# Substitutions in a minibinder for a Novosphingobium phage tail assembly protein

Target sequence: MSRIFATHSLKYPLVRETRDAEGNEREEELKPAGFSVILRRPRGKDMRIMDRFEGQEIGGSIALIARISNLTEEETELLDAEDLGELGNVLGGSAAAGRGIGLTA

Starting binder, 70 residues: MSKAYLRKVKKKIKKQPALFGAIAFGVFLVAFREDGFEEARRIYFQLKKEHKKFMKRRARREGGLDDENN

Computed backbone of the complex, before any changes:
């Protein structure tokens, strides 16, 4: 992993709905609240993912975060809306300030 | 980046304010690809400023029901 670009501590646990051996629906905790999401500096090829998400800003942000973080694609999809929004704030704020995004020389 | 697209984005943000960061970052990425860093930065800060004003206005209205049609 490249240098850490930003971190975010989850406000809510990451949970997944599963079905146990008896058919009962359960929530499985994949990451606890307080888990540190670590984002590396995105590369130009990471940013090309937006070519597939024109008009789908949330989906594009989810896909990028999955590529540059210590979360899986499934985990990123399952983030609480507030945590996803805060990850977006961290990335957008740093990118717009010109820090560590890797999009400019 | 088209004004029609930005108008749709602004409506989306108003419907899902908690997701402002994810939406605005996605918009930054699209604008960067199409128009370059400086324009993407401009659009991002424009959205952030408008979102802040929007959230401040909603908090101030104290739950009134009028004026929402305009």
């Amino acid at each position: 992993m490249s240098r850490i670009f930003a971190t975010h501590s989850l406000k809510y646990p990451l949970v997944r709905e599963t079905r146990d051996a008896e058919g009962n629906e359960r929530e499985e905790e994949l990451k606890p609240a307080g888990f540190s999401v670590i984002l590396r500096r995105p590369r130009g090829k990471d940013m090309r993912i937006m070519d597939r998400f024109e008009g789908q800003e949330i989906g594009g942000s989810i896909a990028l975060i999955a590529r540059i973080s210590n979360l899986t694609e499934e985990e990123t999809e399952l983030l609480d809306a507030e945590d996803l929004g805060e990850l977006g704030n961290v990335l957008g704020g740093s990118a717009a300030a010109g820090r560590g995004i890797g999009l400019t020389a | 980046m088209s004004k029609a697209y930005l108008r749709k984005v602004k409506k989306k943000i108003k419907k899902q304010p908690a997701l402002f960061g994810a939406i605005a970052f996605g918009v930054f990425l699209v604008a960067f690809r199409e128009d370059g860093f400086e324009e993407a930065r401009r659009i991002y800060f424009q959205l952030k400023k408008e979102h802040k004003k929007f959230m401040k206005r909603r908090a101030r209205r104290e739950g009134g029901l009028d004026d929402e049609n305009n």

The site was a largely helical surface of the target, running from Met47 to Leu64 and from Ala81 into a glycine-rich loop around Leu103. The binder laid its second helix across this surface, flanked by its first and third helices. All structures and binding effects given here were computed, not measured. Each candidate carried one binder substitution and was compared with the template, the best design up to that point.

Candidate 1. Logged Leu19→Asn. Predicted affinity for the target: worsened. Leu19, in the loop before helix 2, had rested against the target's Ala81 and Leu84. With Asn, the binder could not be placed reliably. A polar amide was presumably a poor partner for this nonpolar patch, and the starting design remained the template.

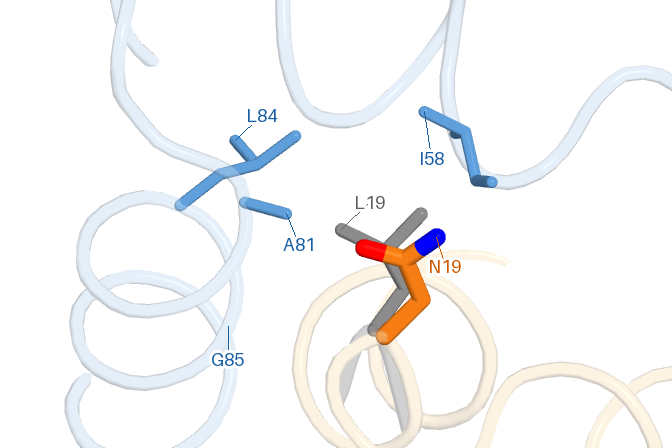
Leu19→Asn near target Ile58, Ala81, Leu84 and Gly85, with the old side chain gray, the new one orange and target residues blue. In every panel, a dashed line is a polar contact in that particular model; the description keeps to bonds found in a majority of the models.

Candidate 2. For Arg33→Gln, predicted binding to the target was lower. From helix 2, Arg33 had formed a salt bridge with the target's Asp51 and a hydrogen bond to the backbone of its Met50. Gln offered only a hydrogen bond to Asp51. The shorter, neutral side chain apparently could not replace the charge pairing, so Arg stayed.

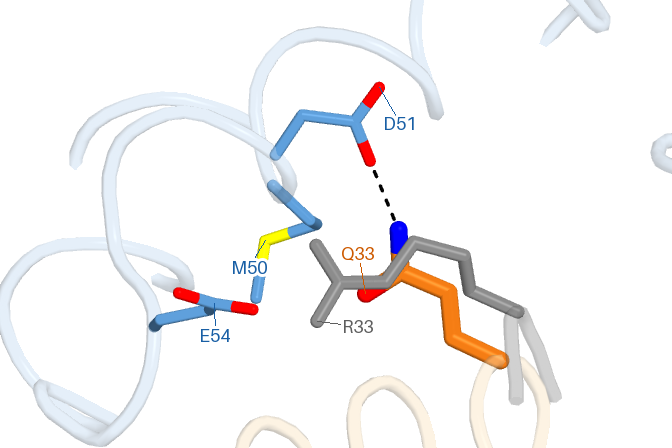
Arg33→Gln beside target Met50, Asp51 and Glu54.

Candidate 3. According to the model, Phe32→Glu likely enhanced binding. Phe32, in helix 2, had leaned on the target's Leu103, whereas Glu made no lasting contact in this structure. The binder's Ala22 also lost touch with target Leu84. These contacts did not explain the gain. The candidate became the template.

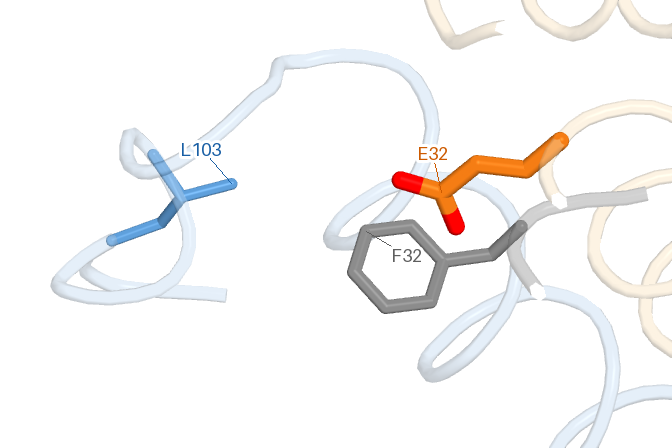
Phe32→Glu beside target Leu103.

Candidate 4. For the Ala22→Leu variant, modelled binding probably deteriorated. Leu kept the backbone hydrogen bond from this helix 2 position to the target's Ser61 and added packing against its Ile58, Ser61, Ile62 and Leu84. The extra contact brought no benefit, perhaps because a larger side chain crowded a close approach between helices. Ala was retained.

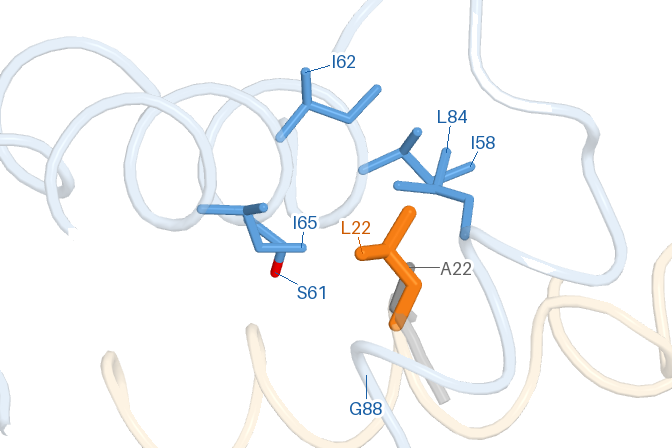
Ala22→Leu among target Ile58, Ser61, Ile62 and Leu84.

Candidate 5. Logged Phe20→Met. Predicted affinity for the target: sharply worsened. Phe20, early in helix 2, had only grazed the target's Asn89, and Met held no persistent contact. The binder's Lys12 gained a hydrogen bond to the backbone of target Gly55. Such small changes did not account for the drop, and the template stood.

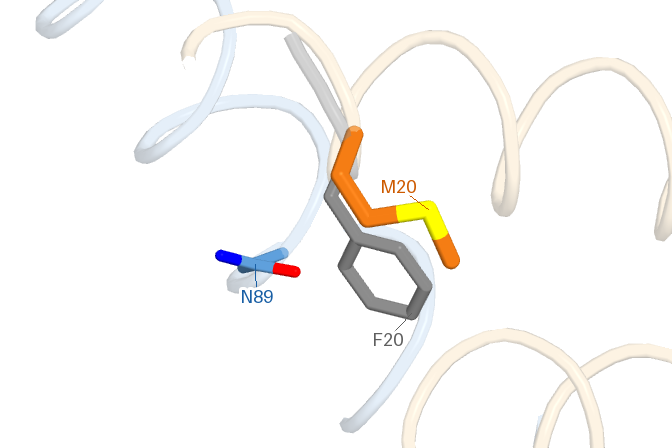
Phe20→Met near target Asn89.

Candidate 6. For Glu34→Asp, computed binding was lower. Glu34, in helix 2, had sat near the target's Glu54, another negative charge, and the shorter Asp withdrew from it. Relief of that repulsion might have been expected to help, so the contacts left the result unexplained. Asp's weaker tendency to form helices was one possible cause. Glu stayed.

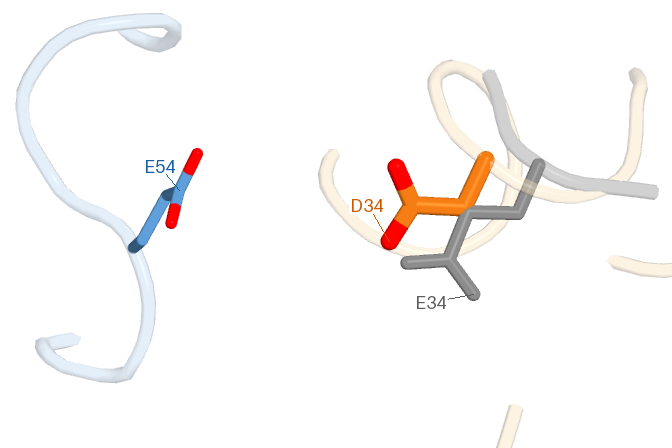
Glu34→Asp near target Glu54.

Candidate 7. The model indicated that Phe28→Arg likely diminished binding by a wide margin. The ring of Phe28, in helix 2, had covered the target's Ala95 and Ala96. With Arg, no dependable arrangement of the complex emerged. Those alanine methyl groups probably needed a nonpolar cover and gave a positive charge nothing to pair with. Phe was kept.

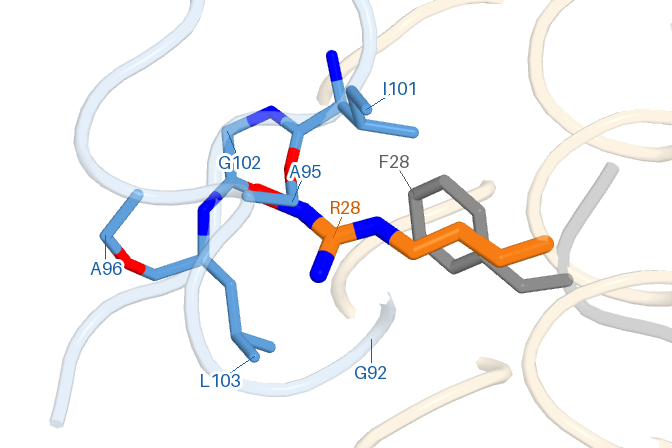
Phe28→Arg near target Gly92, Ala95, Ala96 and Leu103.

Candidate 8. For the Phe20→His variant, predicted binding probably deteriorated severely. Like Phe, His merely brushed the target's Asn89. Elsewhere, binder Ala22 and Phe25 gained contact with target Leu84 and Gly88, respectively. Neither these additions nor the presence of an aromatic ring preserved the result, and the interface showed no clear cause. The template was unchanged.

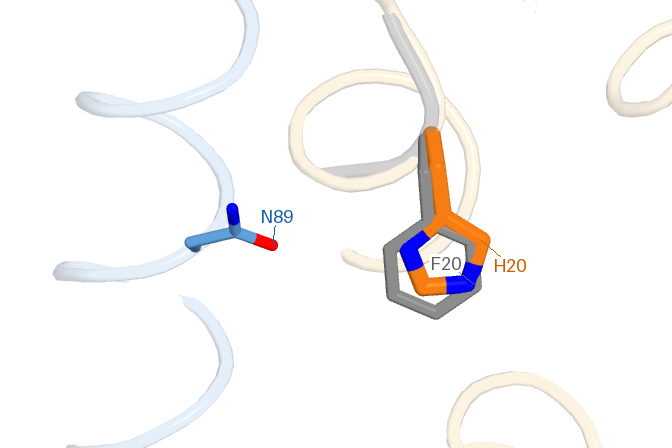
Phe20→His near target Asn89.

Candidate 9. Logged Phe37→Ala. Predicted affinity for the target: greatly worsened. From helix 3, Phe37 had lain against the target's Ala96 and Gly98, where the helix gave way to the loop. Ala no longer reached them. Small target residues leave the backbone exposed, and a broad ring seemed well suited to covering it. Phe remained.

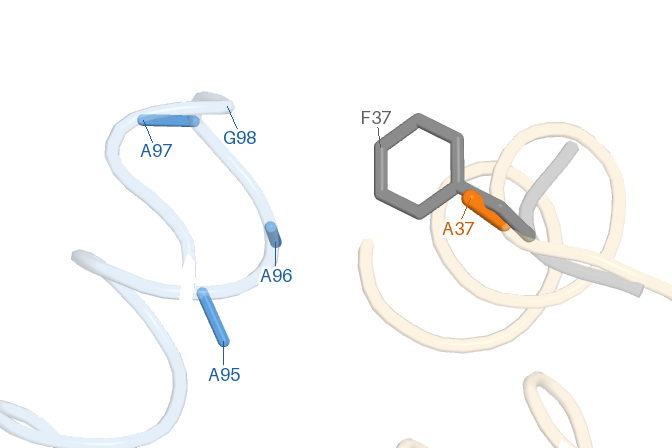
Phe37→Ala beside target Ala96 and Gly98.

Candidate 10. For Arg41→Met, modelled binding was much lower. Arg41, in helix 3, had hydrogen-bonded to the backbone of target Ala96 in the starting design, but touched that residue only lightly in the template. Met, long but uncharged, left the binder's placement uncertain. The template's faint contact was too little to explain this, and Arg stayed.

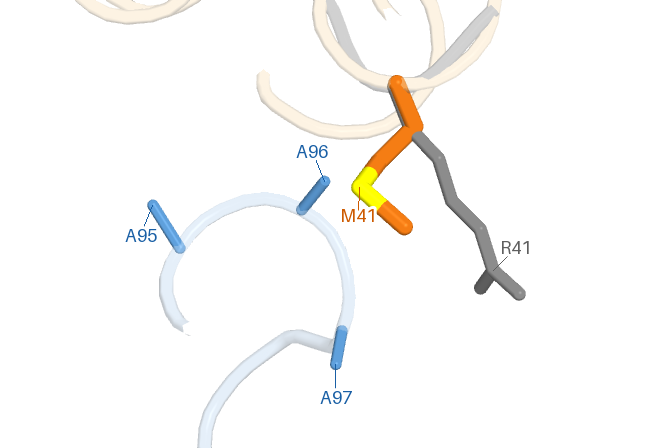
Arg41→Met, laid onto the earlier design's pose, near target Ala95, Ala96 and Ala97.

Candidate 11. By the model's account, Phe20→Gln likely diminished binding. Gln made the same glancing contact with target Asn89 as Phe had. The binder's Lys48 gained a hydrogen bond to Asn89, and its Ala22 met target Leu84. The loss was smaller than with Met or His, but all three fell short, suggesting that Phe20 might support the binder's own fold. It was retained.

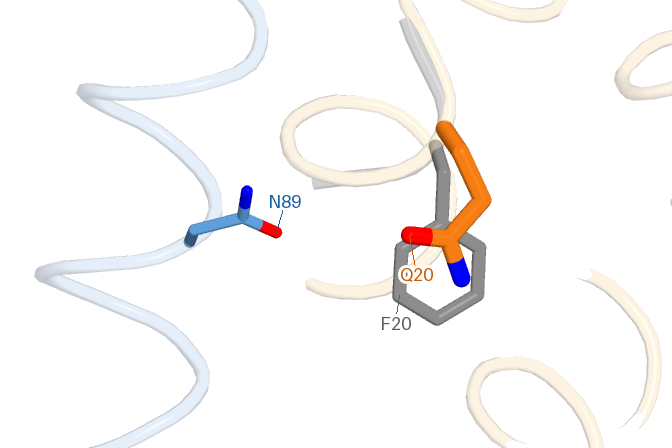
Phe20→Gln near target Asn89.

Candidate 12. For the Arg41→Phe variant, computed binding probably deteriorated greatly. Where Arg had skimmed the target's Ala96, Phe produced no trustworthy bound structure. An aromatic ring thus served no better than the flexible Met, even beside a nonpolar target residue. The template was kept.

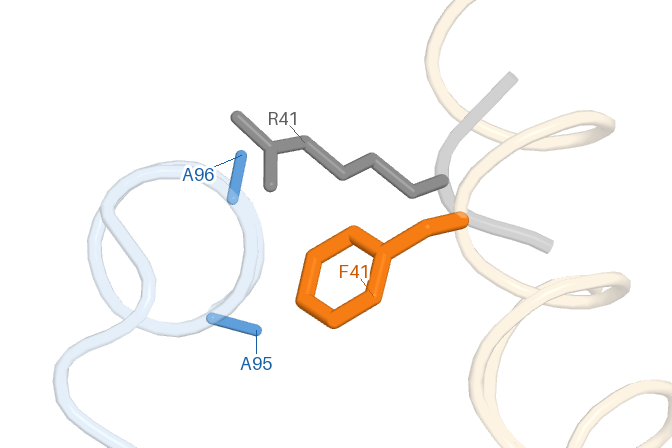
Arg41→Phe near target Ala95 and Ala96.

Candidate 13. Logged Phe25→His. Predicted affinity for the target: markedly worsened. Phe25, in helix 2, had nestled against the target's Leu64, Leu91 and Gly92. His kept Leu91 and Gly92 and picked up Gly88, but lost Leu64. The smaller, more polar ring probably filled this leucine-lined hollow less well, so Phe stayed.

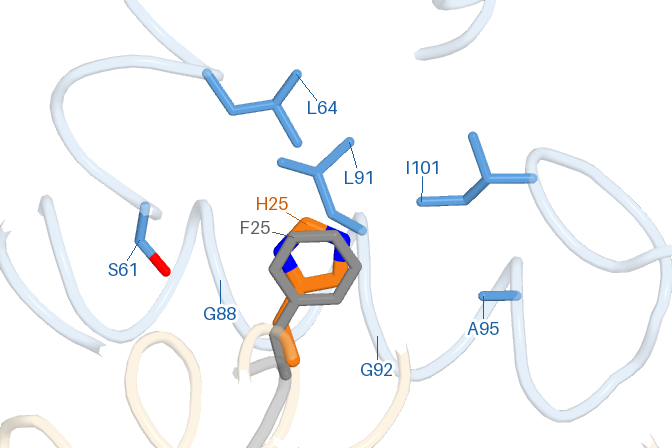
Phe25→His among target Leu64, Gly88, Leu91 and Gly92.

Candidate 14. For Arg41→Thr, predicted binding was far lower. Thr preserved the marginal contact with target Ala96, so that contact alone could not explain the result. Met, Phe and Thr differed widely in shape, but all removed a positive charge. That charge may have favored the acidic target or the backbone carbonyls at its helix end, or it may have steadied the binder itself. Arg was retained.

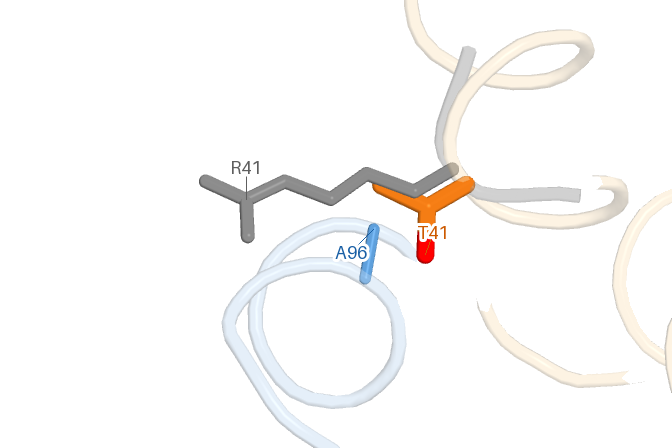
Arg41→Thr beside target Ala96.

Candidate 15. From what the model showed, Ile23→Tyr likely enhanced binding. Both side chains lay against the target's Glu57 and Ile58 from helix 2, while the binder's Val27 lost its contact with Glu57. With the same partners before and after, the cause was uncertain. A broad ring with a polar tip may have better suited this partly charged, partly nonpolar surface. The candidate became the template, now carrying Glu32 and Tyr23.

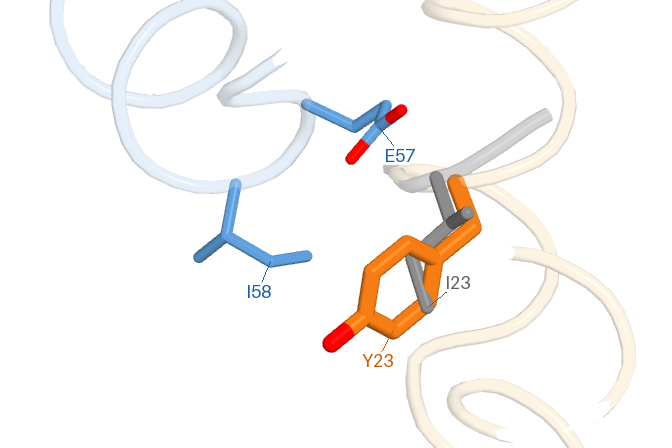
Ile23→Tyr against target Glu57 and Ile58.

Candidate 16. For the Gly26→Trp variant, predicted binding probably improved. Gly26, in the middle of helix 2, had scarcely reached the target's Glu57. Trp spread across target Ile49, Met50, Phe53, Glu57, Gly60 and Ser61. Binder Val9, Phe25 and Phe28 also gained contact with target Glu57, Gly88 and Gly100, respectively, while binder Ala18 left target Ala81. The indole appeared to fill a largely nonpolar pocket that Gly had left empty, and replacing Gly may also have stiffened the helix. This became the template.

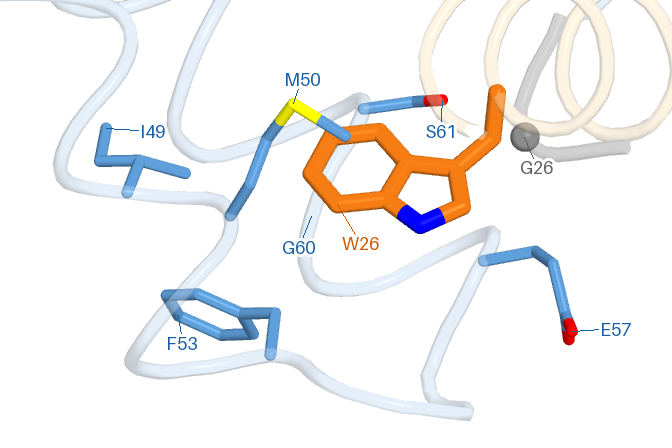
Gly26→Trp among target Ile49, Met50, Phe53, Glu57, Gly60 and Ser61.

Candidate 17. Logged Tyr44→Ile. Predicted affinity for the target: roughly maintained. Tyr44, in helix 3, had covered the target's Gly92, Gly93 and Ala96 and hydrogen-bonded to the Gly93 backbone. Ile touched only Gly92, and binder Ala18 regained target Ala81. The ring and its hydrogen bond therefore looked dispensable here, but with nothing gained, Tyr stayed.

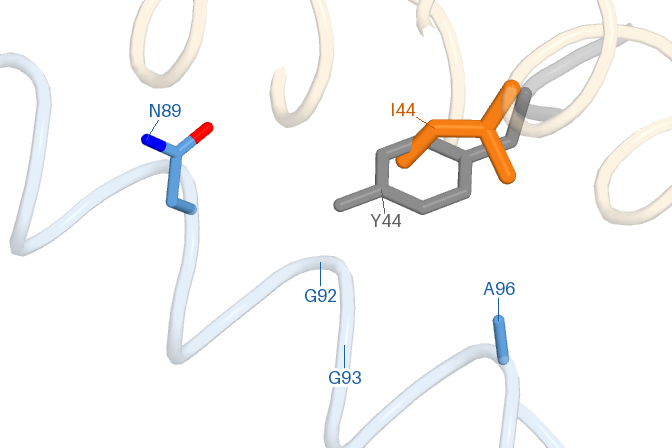
Tyr44→Ile beside target Gly92, Gly93 and Ala96.

Candidate 18. For Glu32→Asp, computed binding was about steady. In this template, Glu32 lay against the target loop at Gly100, Ile101 and Leu103, with hydrogen bonds to the backbone of Ile101 and Gly102. The shorter Asp only just reached Ile101. Binder Phe28 and Tyr44 also lost packing against target Gly100 and Gly93, respectively. The similar outcome suggested that Glu's loop contacts added little, perhaps because the loop was mobile. Glu was kept.

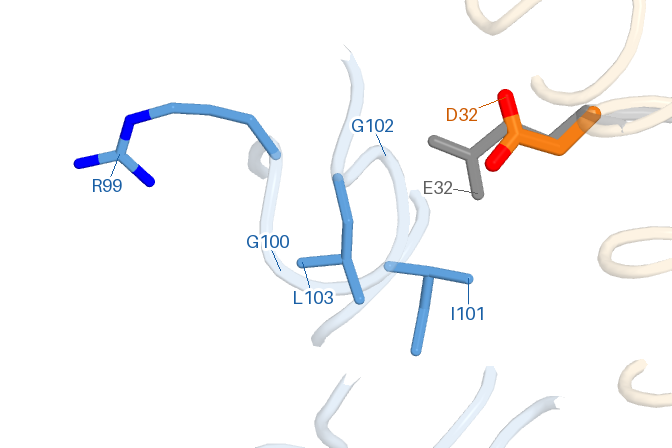
Glu32→Asp beside target Gly100, Ile101, Gly102 and Leu103.

Candidate 19. The model suggested that Tyr5→Lys likely had little effect on binding. Tyr5, in helix 1, had pressed against the target's Glu57 and hydrogen-bonded to it. Lys formed no stable contact despite its complementary charge. Glu57 already had a salt bridge with the binder's Lys12, which may have made Tyr5 less important. The template stood.

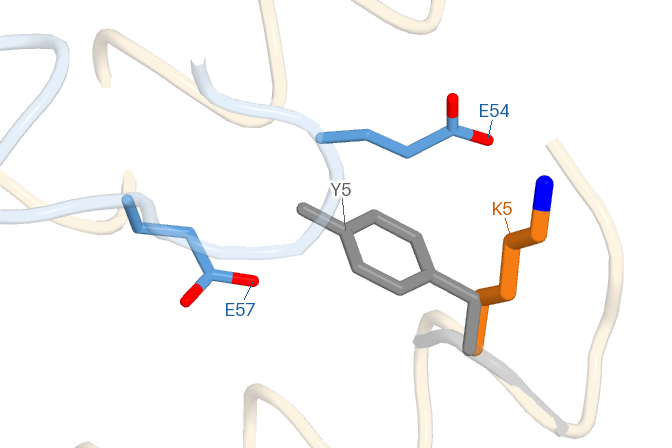
Tyr5→Lys near target Glu54 and Glu57.

The best design was candidate 16, which combined Phe32→Glu, Ile23→Tyr and Gly26→Trp, all in helix 2. It was predicted to bind far better than the starting design, and its interface was modelled with confidence.

Final binder: MSKAYLRKVKKKIKKQPALFGAYAFWVFLVAEREDGFEEARRIYFQLKKEHKKFMKRRARREGGLDDENN

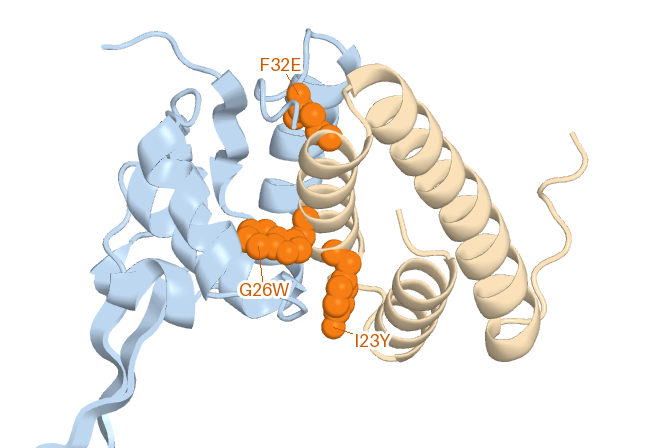
The whole final complex, with the target pale blue, the binder pale orange and the side chains that differ from the start as orange spheres.

For this target, the predictions favored a binder with an aromatic face on helix 2. It carried Trp26 in the pocket by target Ile49, Met50 and Phe53, Phe25 against target Leu64 and Leu91, Phe28 over target Ala95 and Ala96, and Tyr23 along target Glu57 and Ile58. On either side, the predictions preferred a nonpolar Leu19 by target Ala81 and Leu84, and a large Phe37 at the start of the target's loop. They also favored a positive Arg33 paired with target Asp51, a small Ala22 by target Ser61, and Glu or Asp at position 32. Binder Phe20, Glu34 and Arg41 outperformed every replacement tried, for reasons their contacts did not reveal, whereas positions 5 and 44 each tolerated a change.

The changes to avoid, by these predictions, were polar or charged side chains at binder positions 19, 25 and 28, added bulk at 22, loss of the ring at 37, and loss of the positive charge at 33 or 41.